# Nanobody design against an anti-sigma factor antagonist

The target was an anti-sigma factor antagonist from Eubacteriales.

Target sequence: MPVETQLNVKTRDAGGKTLIFDLSGDLTRQGEEEMISSYTLASRRGTIKFIYNFARVGDINSTGIAILIGIISEARKSNNQKIIVCNLNPHYEKVFKMVGLPKYIEIVSEEKQALEDRV

Starting nanobody, numbered sequentially along the chain: QVQLVESGGGSVQAGGSLRLSCAASGNTSNIYLMGWFRQGPGKEREGVASIHTDDSATYYTDSVKGRFTISQDNAKNTIYLQMNSLKPEDTAMYFCAGLVQLRRGGGFPSYKLYWGRGTQVTVSS

Predicted structure:
């Protein structure tokens, strides 16, 4: 049974009320508190553009998907918040599409696209 | 709690058709999306099709577009997957999934993805 890696969230301020969330480890139940608290703090501090970088994320299970959906649902209450996901591997990109996430968030290949694309 | 029960799986020759059903029971008023995932031998589980319960918007993975159709009957809390022009590569265990908003007082919204037990689809040449 593979050992589950603790989720860690580090943030980088990209200016313009844009925050990059560098995720590492596994997005599962154990990551819920860190995911929610980092989003909530950023939202209270006026972040409008939330870029979630999945480059160092290992496993994502159904609880991890549900955590992300909760964040998306909360962000939609704000009307002006955007969530962008980048560096998602092809397997999880398909999963995100199947649960309907592109209706609510933008999925791009790389962080550069998330920072430069204003549409 | 929500329970999801699939039916309609079986064996069919290539080019044939099958229709899967997934009935939801329990606290179904908070289901926002239902869909189908599949897992072939030695493969990771992949999404096939999904439908939003409120506006019936659908999504399909590219490999099934034009061949599979997802639909819902809200009066019966049931979704269907009509699978036409089946190919051997469609062989997999097919799982129903439901995205449910959990009830809790105030605070941050909470969601859970429920899974059925799966139904086997086998397509032979």
């Amino acid at each position: 049974m593979p050992v589950e890696t603790q989720l860690n969230v580090k943030t980088r301020d990209a200016g313009g009320k844009t925050l990059i969330f560098d995720l590492s480890g596994d997005l599962t139940r154990q990551g819920e508190e860190e995911m929610i608290s980092s989003y909530t703090l950023a939202s209270r501090r006026g972040t409008i553009k939330f870029i979630y970088n999945f480059a160092r994320v290992g496993d994502i299970n159904s609880t991890g998907i549900a955590i992300l959906i909760g964040i998306i649902s909360e962000a939609r209450k704000s009307n002006n918040q955007k969530i962008i996901v980048c560096n998602l591997n092809p397997h999880y990109e398909k999963v995100f599409k199947m649960v309907g996430l592109p209706k609510y968030i933008e999925i791009v290949s790389e962080e550069k696209q998330a920072l430069e694309d204003r549409v | 709690q929500v329970q999801l029960v699939e039916s309609g799986g079986g064996s069919v020759q290539a080019g044939g058709s099958l229709r899967l059903s997934c009935a939801a029971s329990g606290n179904t008023s908070n289901i926002y999306l239902m869909g189908w995932f599949r897992q072939g031998p030695g493969k990771e589980r992949e999404g096939v099709a999904s439908i939003h319960t409120d506006d019936s918007a659908t999504y399909y993975t590219d490999s099934v577009k034009g061949r599979f159709t997802i639909s819902q009957d809200n009066a019966k809390n049931t979704i269907y997957l009509q699978m036409n022009s089946l190919k051997p590569e469609d062989t997999a265990m097919y799982f129903c999934a439901g995205l449910v908003q959990l009830r809790r007082g105030g605070g941050f919204p909470s969601y859970k993805l429920y899974w059925g037990r799966g139904t086997q689809v086998t397509v032979s040449s």

All structures and outcomes here were predicted computationally, and none was measured experimentally.

## 1. Ser50Gln and Tyr111Phe

In the binder's CDR2, Ser50 lay against target Met98 and hydrogen-bonded to its backbone. In CDR3, Tyr111 covered target Ala66, Ile69, Gly70 and Ser73, with a hydrogen bond to the serine. After Ser50Gln and Tyr111Phe, the candidate showed a predicted loss in affinity relative to the starting design, which remained the incumbent. No reliable binding mode emerged. Glutamine may have been too long for the space beside Met98, but the two effects could not be separated.

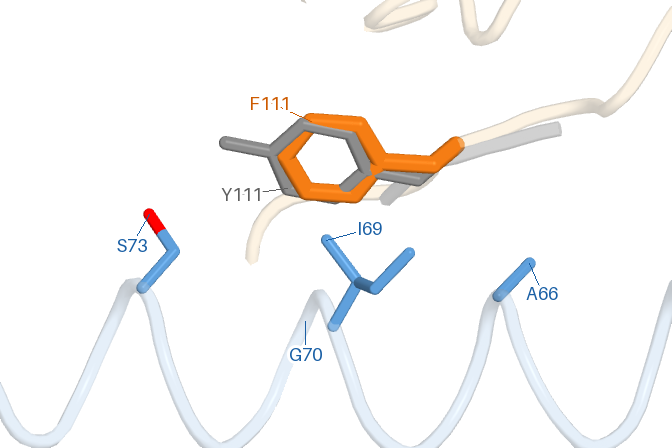
Tyr111Phe beside target Ala66, Ile69, Gly70 and Ser73, with the old side chain gray, the new one orange and target residues blue. Each close-up shows one of several predicted models, with close polar atoms joined by dashes; the description keeps to bonds found in a majority of the models.

## 2. Leu33Ile and Leu113Asp

Leu33Ile altered a CDR1 residue resting on target Val99, and Leu113Asp a CDR3 residue touching target Ser62. The predicted outcome was a decline in binding, and both were dropped. The candidate could not be placed with confidence. A charge near the hydrophobic residues around target Ser62 was one plausible cause.

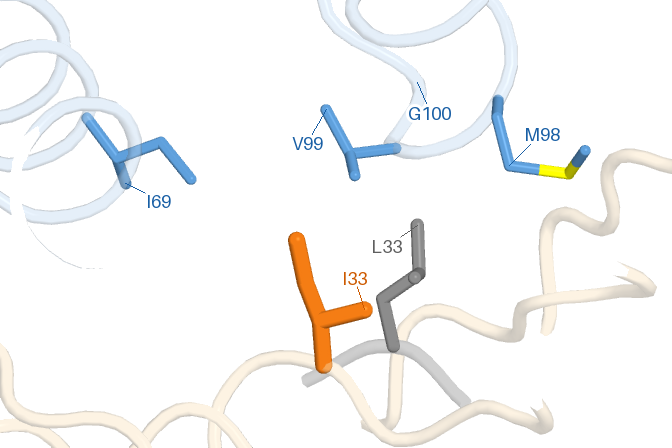
Leu33Ile near target Ile69, Met98, Val99 and Gly100.

## 3. Tyr111Leu

Tyr111Leu removed the binder's ring from the target helix between Ala66 and Ser73. It left the candidate a weaker predicted binder than the incumbent and was discarded. The binding mode was uncertain. Alanine and glycine leave a shallow surface on a helix, which a flat ring probably covered better than a branched side chain could.

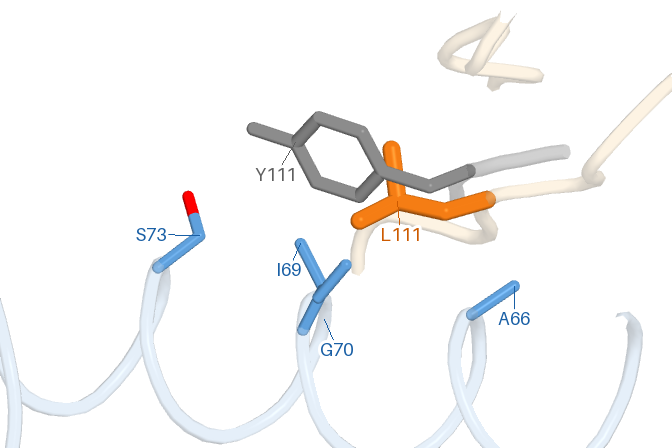
Tyr111Leu with target Ala66, Ile69, Gly70 and Ser73.

## 4. Tyr59Trp

Tyr59Trp enlarged a CDR2 ring that leaned on target Lys97 and Met98. Relative to the incumbent, the candidate was expected to bind worse, and it was set aside. No dependable pose was found, perhaps because the wide, rigid indole fitted this spot poorly.

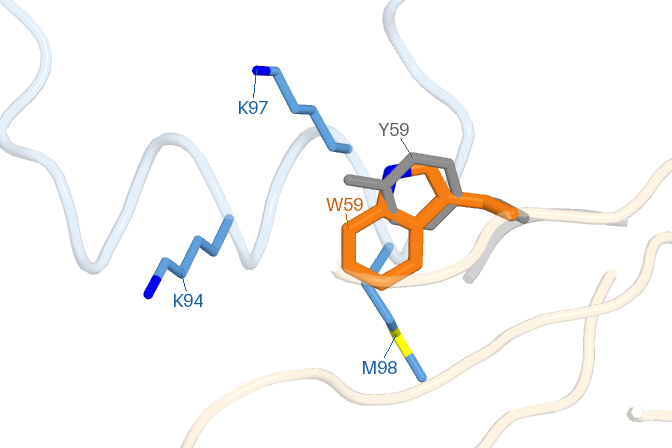
Tyr59Trp near target Lys94, Lys97 and Met98.

## 5. Leu113Phe

Binder Leu113 touched only Ser62 on the target. After Leu113Phe, the candidate showed a large predicted gain in affinity and became the incumbent. Phenylalanine kept the Ser62 contact and also reached target Ile65 and Val99. The larger ring apparently filled a hydrophobic site that leucine had left open.

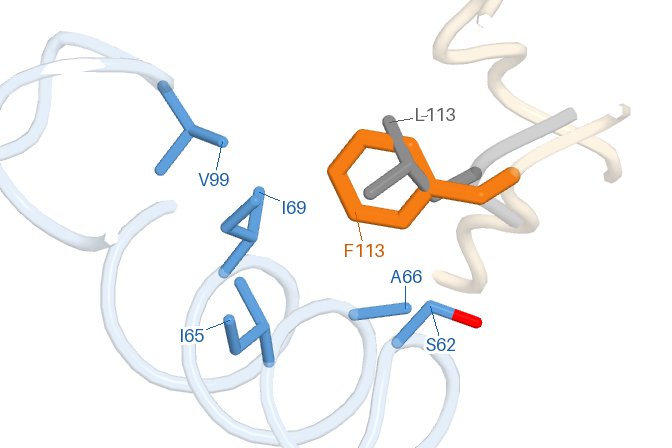
Leu113Phe among target Ser62, Ile65, Ala66, Ile69 and Val99.

## 6. His52Ile and Ser110Arg

His52Ile changed a CDR2 residue that only grazed target Val99 and Gly100 in the incumbent. Ser110Arg changed a CDR3 residue with no consistent target contact. The computed result was an improvement in binding, and both substitutions were carried forward.

Arg110 formed salt bridges with target Glu32 and Glu33, while Ile52 just brushed target Lys103 and Tyr104. Binder Tyr59 traded target Lys97 for Gly100, and binder Ser50 stopped packing against Met98. Charge pairing was the likelier source of the gain, although neither substitution was tested alone.

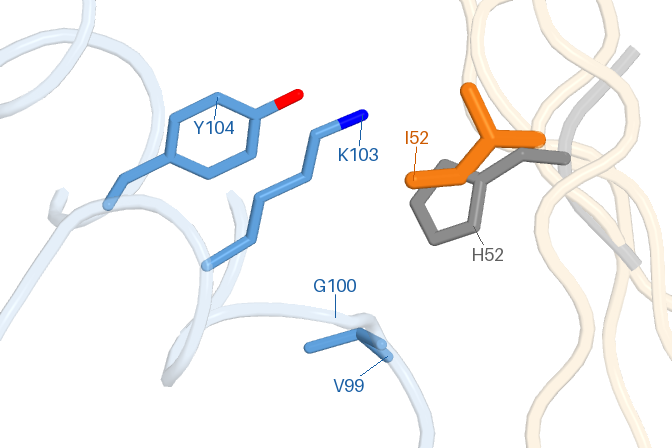
His52Ile near target Val99, Gly100, Lys103 and Tyr104.

## 7. Tyr111Val

Tyr111Val put a short, branched residue in place of the ring spanning target Ala66 to Ser73. This left a much weaker predicted binder, and the tyrosine stayed. Valine still touched Ala66 and Ile69 but lost Gly70 and Ser73. Binder Leu99 also came away from target Ile69, though binder Ser50 settled back against Met98. Valine seemed too small to cover this stretch of helix.

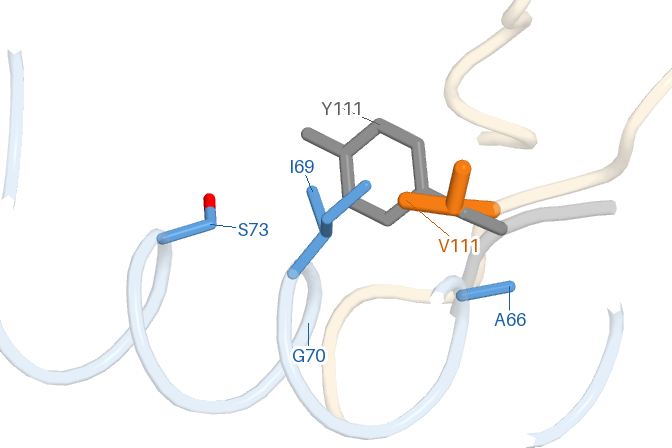
Tyr111Val against target Ala66, Ile69, Gly70 and Ser73.

## 8. Tyr111Asp and Phe113Ile

Tyr111Asp and Phe113Ile replaced the binder's ring over target Ala66 to Ser73 and its ring against Ser62, Ile65 and Val99. The candidate was predicted to bind far worse than the incumbent and was rejected. It had no trustworthy pose. Losing both rings while placing a carboxylate on a largely nonpolar surface probably undermined the interface.

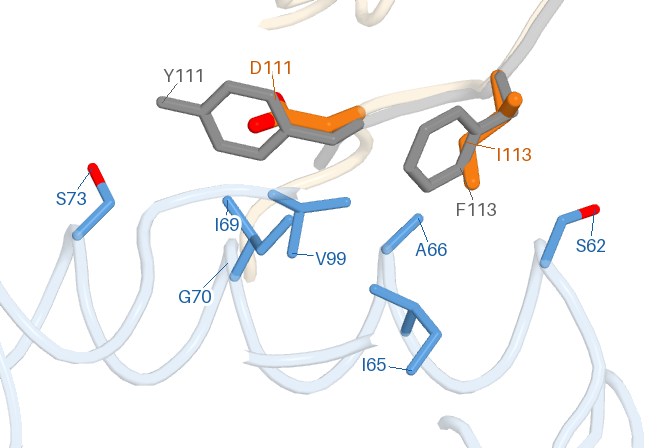
Tyr111Asp and Phe113Ile laid onto the earlier design's pose, near target Ser62, Ile65, Ala66, Ile69, Gly70, Ser73 and Val99.

## 9. Tyr32Arg and Phe113Leu

Binder Tyr32, in CDR1, hydrogen-bonded to target Tyr104, and Phe113 touched target Ser62, Ile65 and Val99. After Tyr32Arg and Phe113Leu, modelled affinity fell steeply, so neither was kept. Arg32 found no steady partner and Leu113 reached only Ser62, although binder Ser50 regained its packing on Met98. Reversing the gain of candidate 5 could explain much of the loss, leaving the cost of Arg32 unclear.

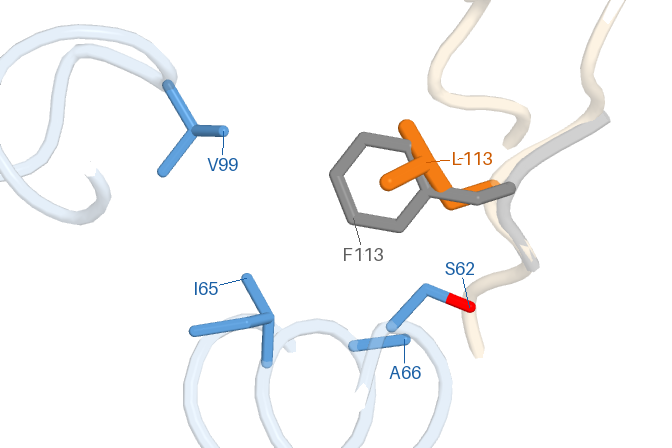
Phe113Leu beside target Ser62, Ile65, Ala66 and Val99.

## 10. Pro109Thr and Phe113Met

Pro109Thr changed a CDR3 residue seated on target Gly70, Ser73 and Glu74, while Phe113Met replaced the ring reaching target Ile65 and Val99. The predicted effect on binding was a decline, and the incumbent stood. Thr109 hydrogen-bonded to target Glu74 and Lys77, but Met113 touched only Ser62, and binder Tyr111 lost its bond to Ser73. The new polar contacts apparently did not repay the lost packing.

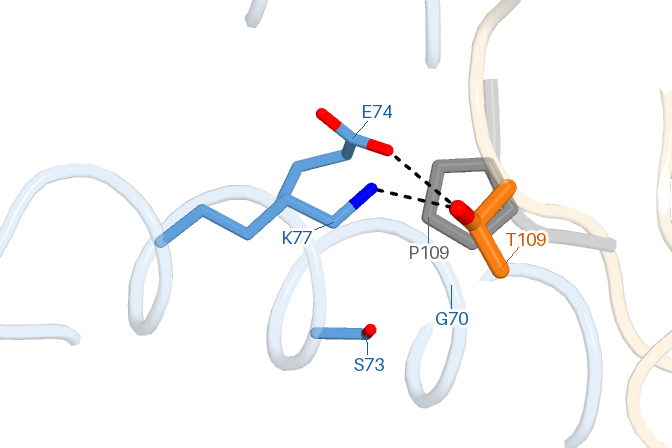
Pro109Thr with target Gly70, Ser73, Glu74 and Lys77.

## 11. Leu33Ile

Leu33Ile, this time alone, reshaped the binder side chain resting on target Val99. It produced a weaker predicted binder and was not retained. Isoleucine made only marginal contact with Val99, while binder Ser50 packed against Met98 again. Since the two residues are isomers, the loss probably reflected shape, with isoleucine branching closer to the backbone.

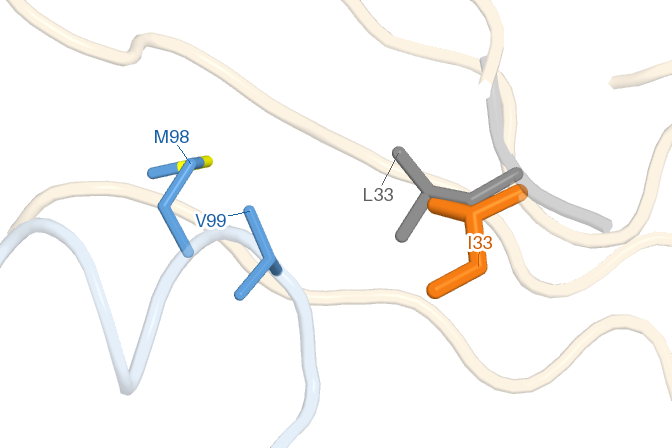
Leu33Ile next to target Met98 and Val99.

## 12. Ser50Asn and Tyr111Met

Ser50Asn altered the residue bonded to the backbone of target Met98, and Tyr111Met replaced the ring along target Ala66 to Ser73. Compared with the incumbent, the candidate was expected to bind worse and was dropped. Asn50 preserved the backbone bond, and binder Tyr32 and Leu99 picked up target Ile69 and Ala66, respectively. Met111, however, missed Gly70 and Ser73 just as valine had, making it the more likely cause.

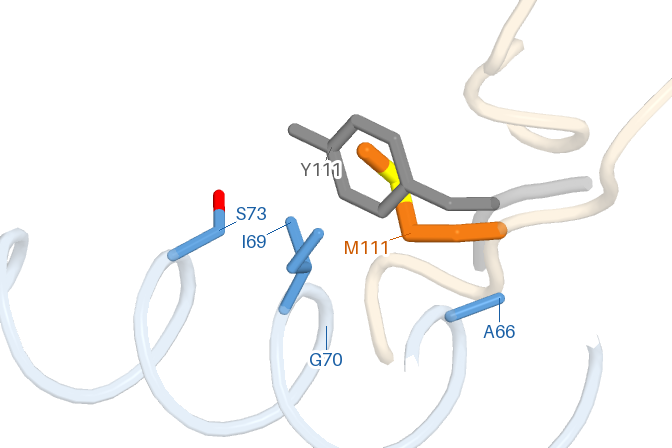
Tyr111Met over target Ala66, Ile69, Gly70 and Ser73.

## 13. Ser50Ile and Tyr111Val

Binder Ser50 hydrogen-bonded to target Met98, and Tyr111 lay across the helix at Ile69 and Gly70. After Ser50Ile and Tyr111Val, the candidate showed a large predicted loss in affinity and was discarded. Its placement was unreliable. Valine alone had been costly but had still given a defined pose, suggesting that isoleucine, with no side-chain hydrogen-bond donor, added to the damage.

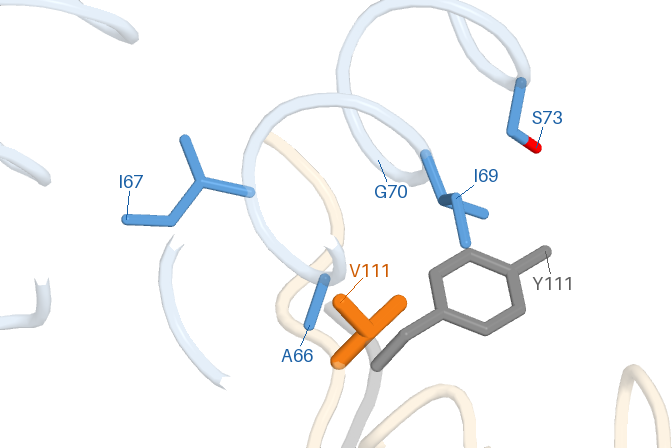
Tyr111Val near target Ala66, Ile67, Ile69, Gly70 and Ser73.

## 14. Pro109Ala

Pro109Ala trimmed the binder residue nestled against target Gly70, Ser73 and Glu74. The computed outcome was a decline in binding, so proline remained. Alanine kept only a faint contact with Gly70. Proline probably supplied packing surface and may also have stiffened the loop between binder Phe108 and Tyr111.

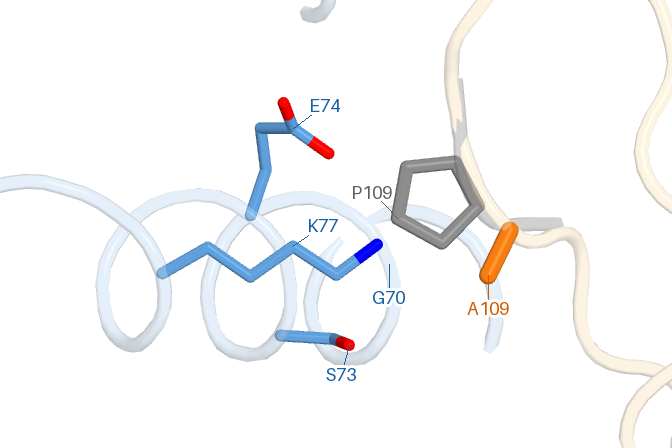
Pro109Ala beside target Gly70, Ser73, Glu74 and Lys77.

## 15. Pro109Tyr and Tyr111Ser

Pro109Tyr and Tyr111Ser changed the CDR3 residues that together covered the target helix from Ala66 to Glu74. They left a far weaker predicted binder, and neither was adopted. No convincing complex was obtained. Serine was probably too small for position 111, and a ring at 109 did not appear to compensate.

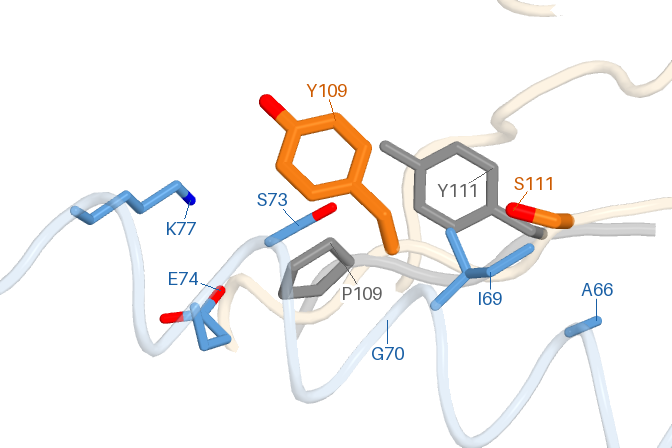
Pro109Tyr and Tyr111Ser along target Ala66, Ile69, Gly70, Ser73, Glu74 and Lys77.

## 16. Tyr59Arg and Tyr111Phe

Tyr59Arg replaced a ring touching target Gly100, and Tyr111Phe removed the hydroxyl from the residue hydrogen-bonded to target Ser73. Relative to the incumbent, the candidate was predicted to bind better, and it took over with both substitutions.

Arg59 packed against target Met98 as well as Gly100. Phe111 lost the hydrogen bond but kept the tyrosine's packing. Binder Phe113 extended to target Ala66 and Ile69, and binder Ser50 rested on Met98 again. Closer packing plausibly explained the gain, though neither substitution could be credited alone. The hydroxyl seemed dispensable here, which pointed toward Ser50Gln as the problem in candidate 1.

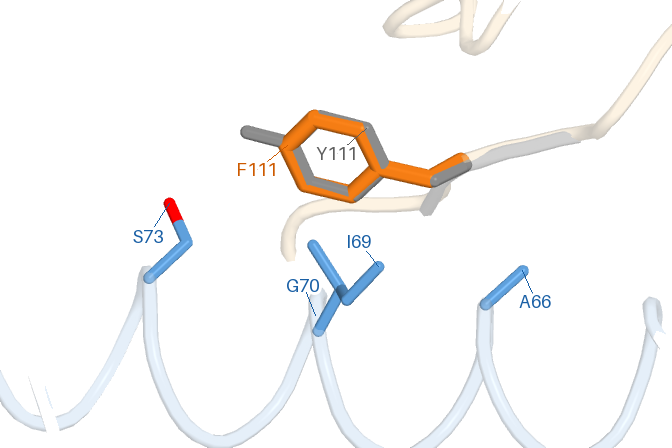
Tyr111Phe across target Ala66, Ile69, Gly70 and Ser73.

## 17. Ser50Asp and Phe108Tyr

Binder Ser50 packed against target Met98 and bonded to its backbone, while Phe108 in CDR3 sat among target Ile36, Tyr39, Gly70, Ile71 and Glu74. After Ser50Asp and Phe108Tyr, predicted affinity dropped sharply, and the incumbent was kept. The binding mode could not be resolved. Aspartate may have been repelled by a backbone carbonyl, or the added hydroxyl may have crowded the pocket around position 108.

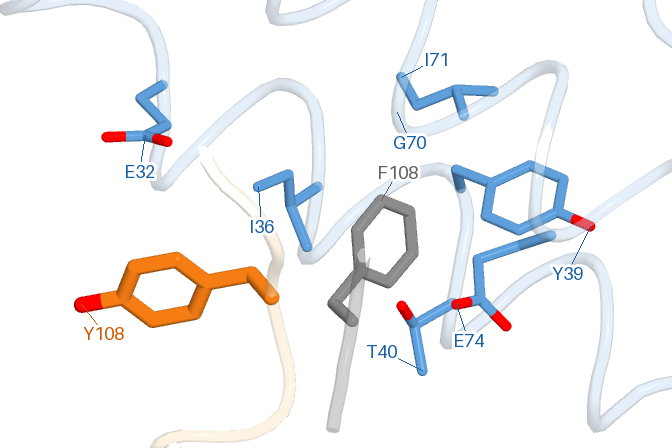
Phe108Tyr among target Glu32, Ile36, Tyr39, Thr40, Gly70, Ile71 and Glu74.

## 18. Tyr32Leu and Ser50Trp

Tyr32Leu replaced a ring that packed against and hydrogen-bonded to target Tyr104, and Ser50Trp enlarged the residue bonded to target Met98. The modelled outcome was a large decline in binding, and both were rejected. Leu32 made no lasting contact. Trp50 touched Met98 and Val99 but lacked the backbone bond, and binder Leu33 lost Val99. The indole may have displaced a useful neighbor.

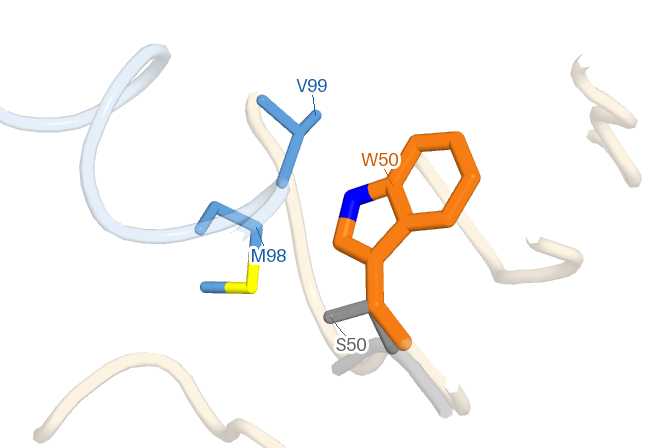
Ser50Trp against target Met98 and Val99.

## The final design and what the target wants

Candidate 16 was the best overall, with a confidently modelled interface and far better predicted binding than the start. It carried His52Ile, Tyr59Arg, Ser110Arg, Tyr111Phe and Leu113Phe.

Final sequence: QVQLVESGGGSVQAGGSLRLSCAASGNTSNIYLMGWFRQGPGKEREGVASIITDDSATRYTDSVKGRFTISQDNAKNTIYLQMNSLKPEDTAMYFCAGLVQLRRGGGFPRFKFYWGRGTQVTVSS

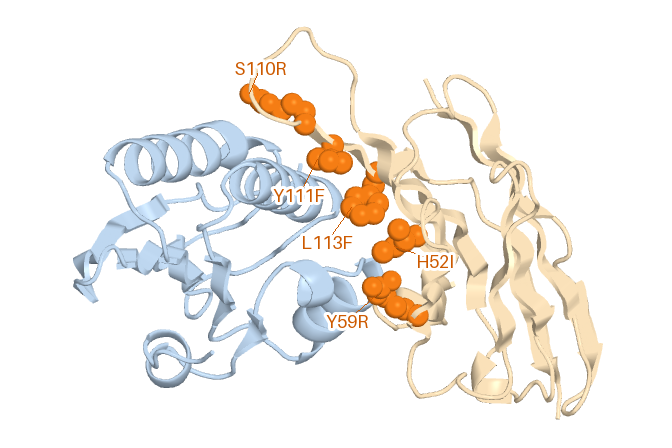
The final complex, with the target pale blue, the binder pale orange and side chains that differ from the start as orange spheres.

The predictions favored a row of CDR3 rings against the target's helices. Binder Phe108 occupied the pocket by target Ile36, Tyr39 and Ile71, and Pro109 rested on Ser73 and Glu74. An aromatic residue at 111 covered target Ala66 to Ser73, and Phe113, the clearest single gain, joined target Ile65, Ile69 and Val99.

Around target Met98 to Tyr104, the favored binder had a small hydrogen-bonding serine at 50, leucine at 33, tyrosine at 32 and a flexible arginine at 59. Charged residues met complementary partners: binder Arg110 with target Glu32, binder Asp55 with target Lys103, and binder Glu44 with target His91. The last two pairs were never varied.

The predictions argued against nonaromatic residues at 111 or 113, replacing Pro109, isoleucine at 33 and tryptophan at 59. Larger or charged residues at 50, replacements for Tyr32 and tyrosine at 108 also looked unfavorable, although each was tried only alongside another substitution.